Scientist: What surface does this minibinder cover on its target, the peptidyl-tRNA hydrolase from Bacillales?

Colleague: A patch of strands and neighbouring helices, where hydrophobic side chains mix with polar and charged ones. All the structures and binding effects we discuss are computed, not measured.

Scientist: The target sequence is: MEKKDEIVQYFVVNKELEMSAPKLAAQIAHVATIMTLKYQNEEDFQKWINGSQTKILLGGKETQLNKLIEQGFDFIIDEGRTEIPKNSLTVVGLKPMLKSEAQQYIKRLRLYR

The 84-residue starting binder is: SRRELARVLFRQTLRNLREMVSLIEKGQASSPAFAIAALLGGNGAFYLKRLGAKEYTDEARKAVEEAAGRFDNKDLKRILRILQ

Backbone model:
Amino acid sequence: MEKKDEIVQYFVVNKELEMSAPKLAAQIAHVATIMTLKYQNEEDFQKWINGSQTKILLGGKETQLNKLIEQGFDFIIDEGRTEIPKNSLTVVGLKPMLKSEAQQYIKRLRLYR
Amino acid sequence: SRRELARVLFRQTLRNLREMVSLIEKGQASSPAFAIAALLGGNGAFYLKRLGAKEYTDEARKAVEEAAGRFDNKDLKRILRILQ
């Protein structure tokens, strides 16, 4: 009945970095732009973009982000001229998908704080 | 593992390089598809270089050098600089 399996876009932020909110926002926007251009023709993307467009930020260690990269998910390497070390891995983005399907990738991760 | 991550990044870099070349040959270097391939290729190259996986980095650089020698394209030149 009202059990919802919603389509959500997850982002996994490298919690080992100290990014200001503006810096993080730019990194999220960058990977979201990439994913939009790459996945805009997929059915789940269309349902998500025409629906809630829910985005959820999780935190992970760099090793956890690396595992997601090995799964083929998109990521941002920031040149790091300010705030963080050069060429930092800042965020991995998961394309819009059912929350239940995302669990195989992110179930051990917590909300980013 | 570090070796497996480097291999994935190498394959990603080469896949995006091939896409860039294909799109340049079709006259579509200003397309969104090209912008995506260039960004993803750059990300792969940056992380591959950061990992210090010399054999993969050297092999990727050689492939990018060949493509950058064939086409006057700023994104190919940027990726080449990353892999130096």

What happens on changing binder phenylalanine 46 to alanine, in helix 2?

Colleague: The mutant ranks worse than the start. Phe46 lies against target Ile77, Glu79 and Asn87, and with alanine there is no reliable model of the complex. Losing the ring may remove support that the starting design needs.

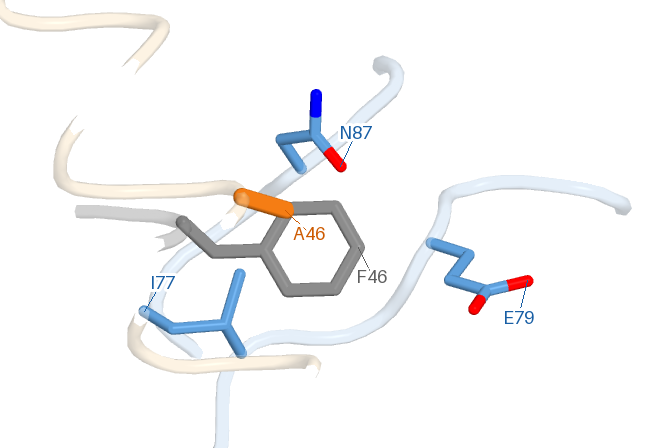
Phenylalanine 46 to alanine, with the old side chain gray, the new one orange, and target Ile77, Glu79 and Asn87 blue. Only one of the repeated predictions is pictured each time, with dashes for its possible hydrogen bonds; only those that persist from model to model count as bonds in the text.

Scientist: And phenylalanine 46 to serine?

Colleague: Predicted affinity decreases, again without a dependable pose. Serine is small and polar, so it probably cannot cover the surface the ring does.

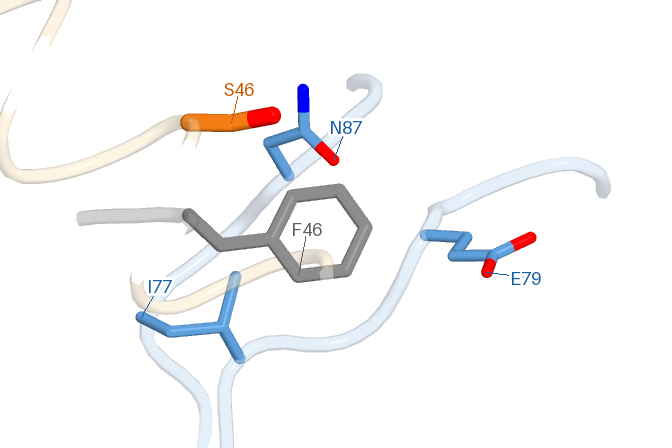
Phenylalanine 46 to serine, overlaid on the earlier pose beside target Ile77, Glu79 and Asn87.

Scientist: In binder helix 1, what about leucine 5 to tyrosine?

Colleague: It is predicted to bind worse. Leu5 rests on a target helix at Asn66, Ile69 and Glu70. The mutant's placement is uncertain, but a rigid aromatic ring may be too large there.

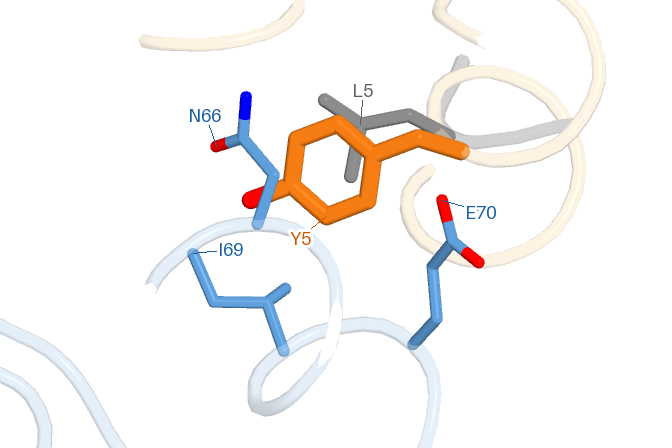
Leucine 5 to tyrosine, overlaid on the earlier pose beside target Asn66, Ile69 and Glu70.

Scientist: How does tyrosine 47 to isoleucine fare, in helix 2?

Colleague: It ranks worse and cannot be placed reliably. Binder Tyr47 hydrogen-bonds to target Asn66 and touches Ile69, Ile77 and Leu89. Isoleucine is hydrophobic but has neither the hydroxyl nor the reach, which may explain the loss.

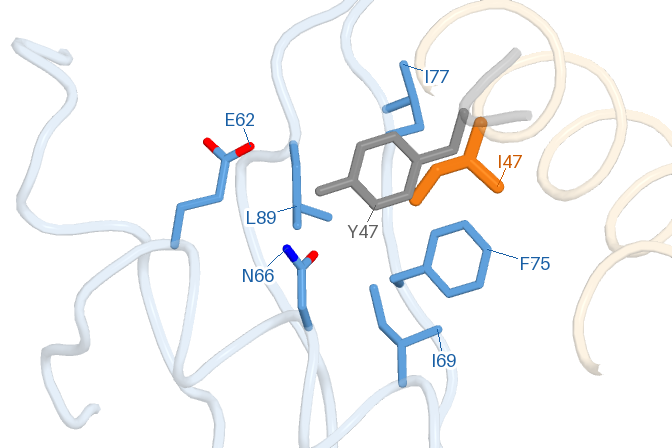
Tyrosine 47 to isoleucine, among target Asn66, Ile69, Ile77 and Leu89.

Scientist: One turn along, arginine 50 to tyrosine?

Colleague: Predicted affinity decreases, and the binding arrangement is unresolved. Binder Arg50 forms a salt bridge with target Glu62, which neutral tyrosine cannot reproduce.

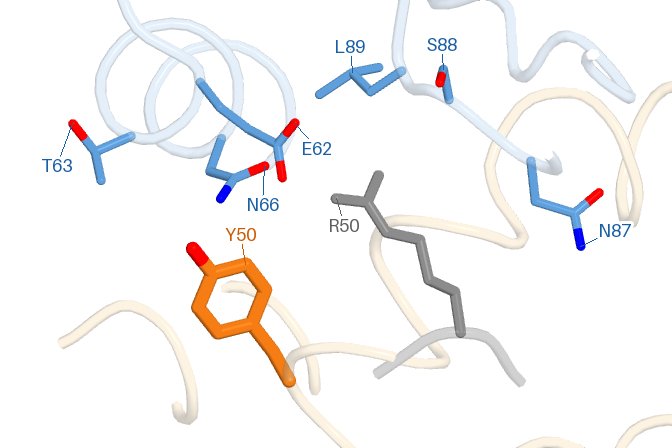
Arginine 50 to tyrosine, overlaid on the earlier pose near target Glu62, Asn66 and Asn87.

Scientist: What does leucine 9 to phenylalanine do in helix 1?

Colleague: That mutant is predicted to bind worse. Binder Leu9 meets Phe75 on a target strand. A second ring might crowd that contact, though there is no trustworthy pose to check.

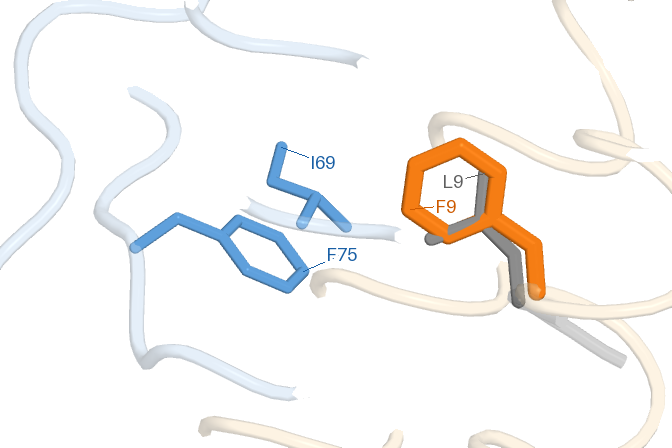
Leucine 9 to phenylalanine, beside target Ile69 and Phe75.

Scientist: Suppose we combine glutamate 4 to leucine, leucine 5 to valine and arginine 50 to methionine?

Colleague: The combination ranks worse, with no convincing complex. Binder Glu4 originally touches target Glu70, Leu5 leans on the same helix, and Arg50 pairs with target Glu62. Valine has less reach and methionine no charge, but no single substitution can be blamed.

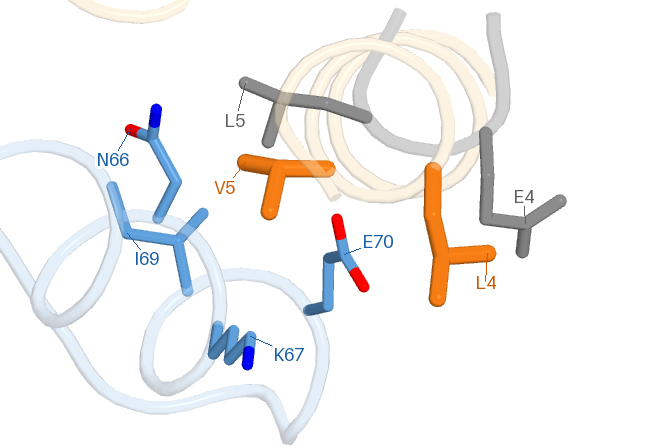
Leucine 5 to valine and glutamate 4 to leucine, overlaid on the earlier pose near target Asn66, Ile69 and Glu70.

Scientist: And asparagine 43 to tryptophan, in helix 2?

Colleague: Predicted affinity decreases. Binder Asn43 hydrogen-bonds to the backbone of target Phe75. The mutant's pose is uncertain, but a small amide plausibly suits a strand's exposed backbone better than a bulky indole.

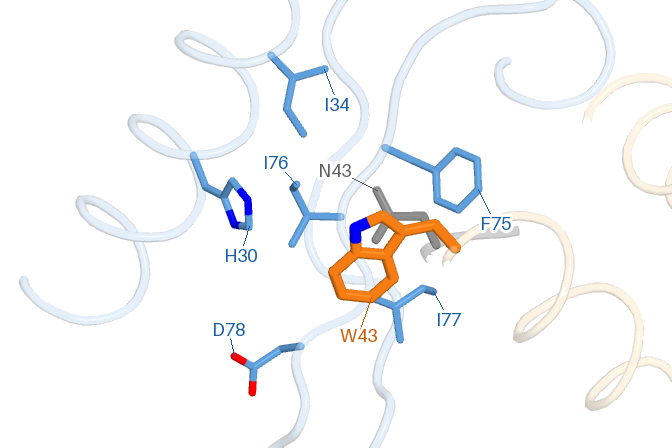
Asparagine 43 to tryptophan, near target Phe75, Ile76 and Ile77.

Scientist: Next door, glycine 44 to leucine?

Colleague: It ranks worse, so the start remains the running best. Binder Gly44 only grazes target Phe75. Leucine yields no reliable complex, perhaps because it needs more room than this position offers.

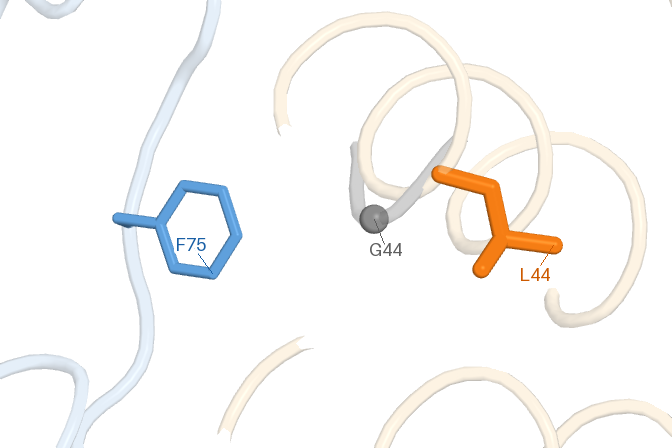
Glycine 44 to leucine, overlaid on the earlier pose beside target Phe75.

Scientist: What about glutamate 4 to arginine, glycine 44 to alanine and phenylalanine 46 to alanine together?

Colleague: This mutant ranks far better and becomes the running best. Binder Arg4 forms a salt bridge with target Glu70, where two acids previously met. Ala44 still just brushes target Phe75, though alanine generally steadies a helix better than glycine. Ala46 keeps target Ile77 but gives up Glu79 and Asn87. Elsewhere, binder Asn43 gains a hydrogen bond to the backbone of target Ile77, while binder Gln12 leaves target Phe75.

Since Ala46 alone ranks worse, its context evidently matters, but we cannot divide the credit among the three substitutions.

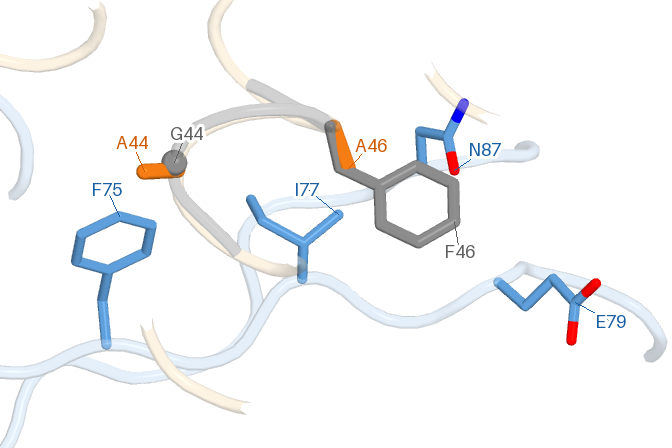
Phenylalanine 46 to alanine and glycine 44 to alanine, with target Phe75, Ile77, Glu79 and Asn87.

Scientist: On that background, isoleucine 36 to valine, in helix 2?

Colleague: Predicted affinity increases, and valine is carried forward. Both side chains touch Leu37 on a target helix, and binder Leu40 now reaches target Asp74. The smaller residue may let helix 2 settle more snugly.

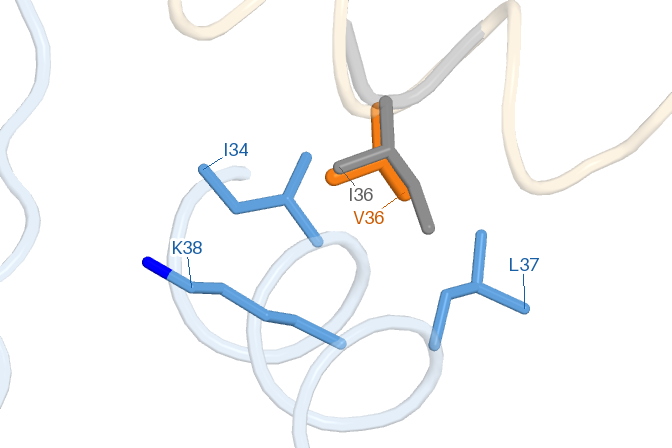
Isoleucine 36 to valine, near target Ile34, Leu37 and Lys38.

Scientist: How does leucine 5 to tyrosine behave in this setting?

Colleague: It ranks far worse than the running best. Binder Leu5 sits against target Asn66 and Ile69, while tyrosine leaves the binder without a credible placement. Losing on both backgrounds suggests that the ring fits this spot poorly.

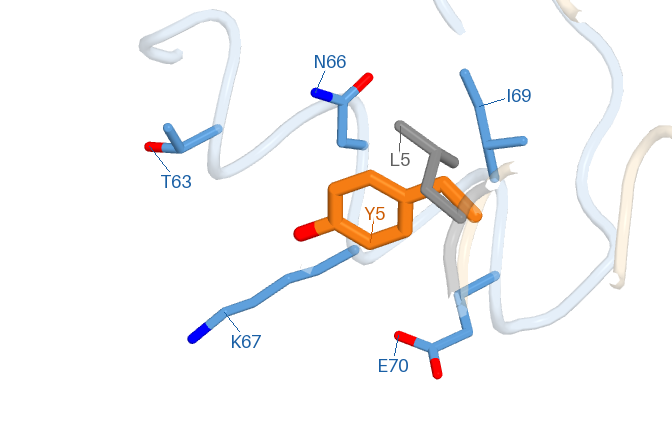
Leucine 5 to tyrosine, near target Asn66, Ile69 and Glu70.

Scientist: And alanine 46 to aspartate?

Colleague: The mutant is predicted to bind worse. Asp46 retains the contact with target Ile77 and adds Asn87, but binder Arg50 stops resting against that asparagine. A carboxylate beside a hydrophobic isoleucine may also be costly to strip of water.

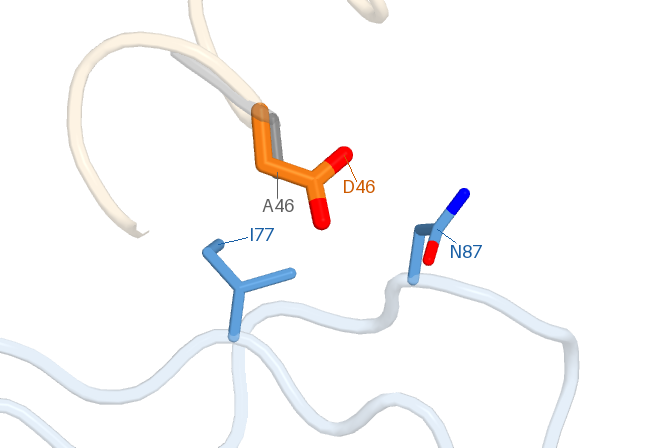
Alanine 46 to aspartate, beside target Ile77 and Asn87.

Scientist: What comes of leucine 39 to serine, in helix 2?

Colleague: It ranks better, giving a new running best. Leu39 touches target His30 and Ile34; serine keeps only Ile34, while binder Asn43 gains contact with target Ile76. Less bulk here may help the helix approach the strand.

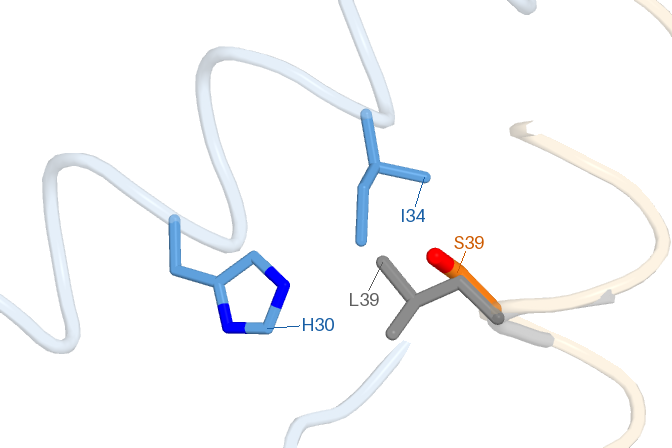
Leucine 39 to serine, beside target His30 and Ile34.

Scientist: Then asparagine 43 to leucine?

Colleague: Predicted affinity decreases. Leucine lies against target Ile76 and Ile77 but cannot make asparagine's hydrogen bonds to the Phe75 and Ile77 backbone, probably the main cost. Binder Leu40 also loses target Asp74, although binder Leu5 picks up target Glu70.

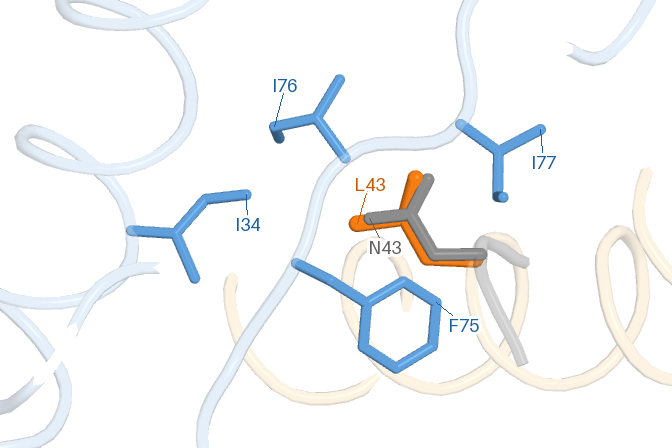
Asparagine 43 to leucine, near target Ile34, Phe75, Ile76 and Ile77.

Scientist: How about tyrosine 47 to arginine?

Colleague: It ranks worse. Arg47 keeps target Phe75, Ile77 and Leu89, forms a salt bridge with Glu62 and hydrogen-bonds to the Asn87 backbone, but abandons Asn66 and Ile69. Meanwhile binder Arg50 loses its own bridge to Glu62, and target Ile77 loses both its hydrogen bond with binder Asn43 and its contact with Ala46. Binder Leu5 gains target Glu70, yet the new interactions seem to displace more valuable ones.

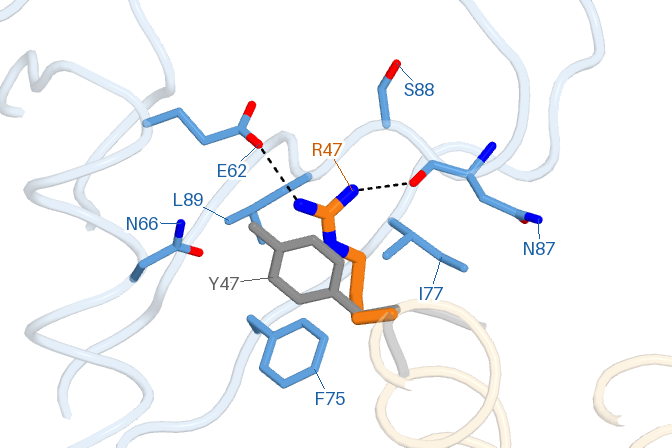
Tyrosine 47 to arginine, among target Glu62, Asn66, Phe75, Ile77, Asn87 and Leu89.

Scientist: And arginine 4 to histidine, leucine 40 to glutamate and arginine 50 to tyrosine?

Colleague: Together they are predicted to bind worse. His4 still touches target Glu70 and Tyr50 target Asn87, but both arginine salt bridges disappear, as does the hydrogen bond to the Asn87 backbone. Leu40, in helix 2, contacts target Ile34, Lys38 and Asp74; glutamate pairs with Lys38 but loses Ile34 and brings negative charge close to Asp74.

Binder Val36 and Asn43 gain packing against target Ile34 and Ile77 respectively, and binder Tyr47 trades target Phe75 for a hydrogen bond to Glu62. Poorer charge matching is a plausible cause, though the substitutions' effects cannot be separated.

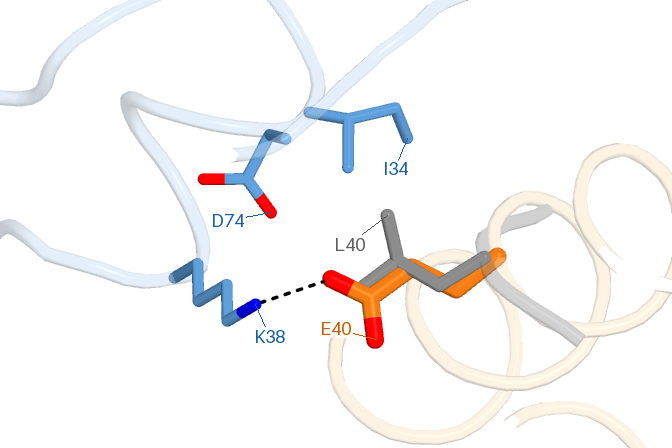
Leucine 40 to glutamate, near target Ile34, Lys38 and Asp74.

Scientist: Which design is best overall?

Colleague: The one carrying Arg4, Val36, Ser39, Ala44 and Ala46. It ranks far better than the start, and its interface is predicted with confidence.

Its sequence is: SRRRLARVLFRQTLRNLREMVSLIEKGQASSPAFAVAASLGGNAAAYLKRLGAKEYTDEARKAVEEAAGRFDNKDLKRILRILQ

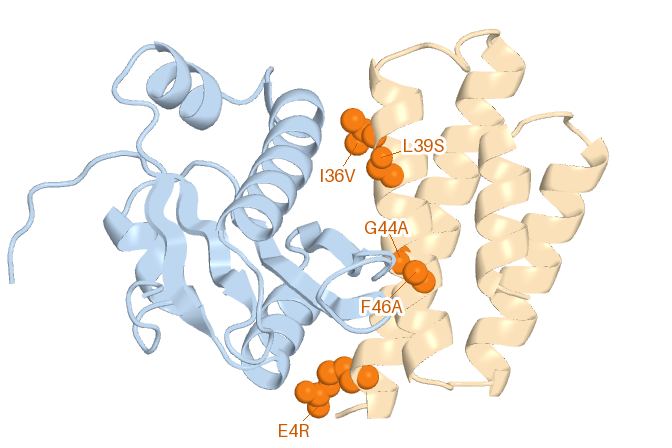
The final complex, with the target pale blue, the binder pale orange and side chains that differ from the start as orange spheres.

Scientist: So what does this target want from a binder?

Colleague: The predictions favor a helix that presents Asn43 to the backbone of target Phe75 and Ile77, with Tyr47 spanning the neighbouring hydrophobic patch and hydrogen-bonding to target Asn66. They favor arginines at binder positions 4 and 50, opposite target Glu70 and Glu62. Aliphatic side chains supply further packing: binder Leu5, Val8 and Leu9 around target Ile69 and Phe75, and binder Pro32, Val36 and Leu40 along the target helix bearing Ile34, Leu37 and Lys38.

Small residues are preferred at binder positions 39, 44 and 46, although the two alanines are supported only in combination with Arg4. The predictions argue against aromatic rings at 5, 9 and 43, leucine at 43 or 44, aspartate at 46, and any new salt bridge bought by disrupting the contacts around it.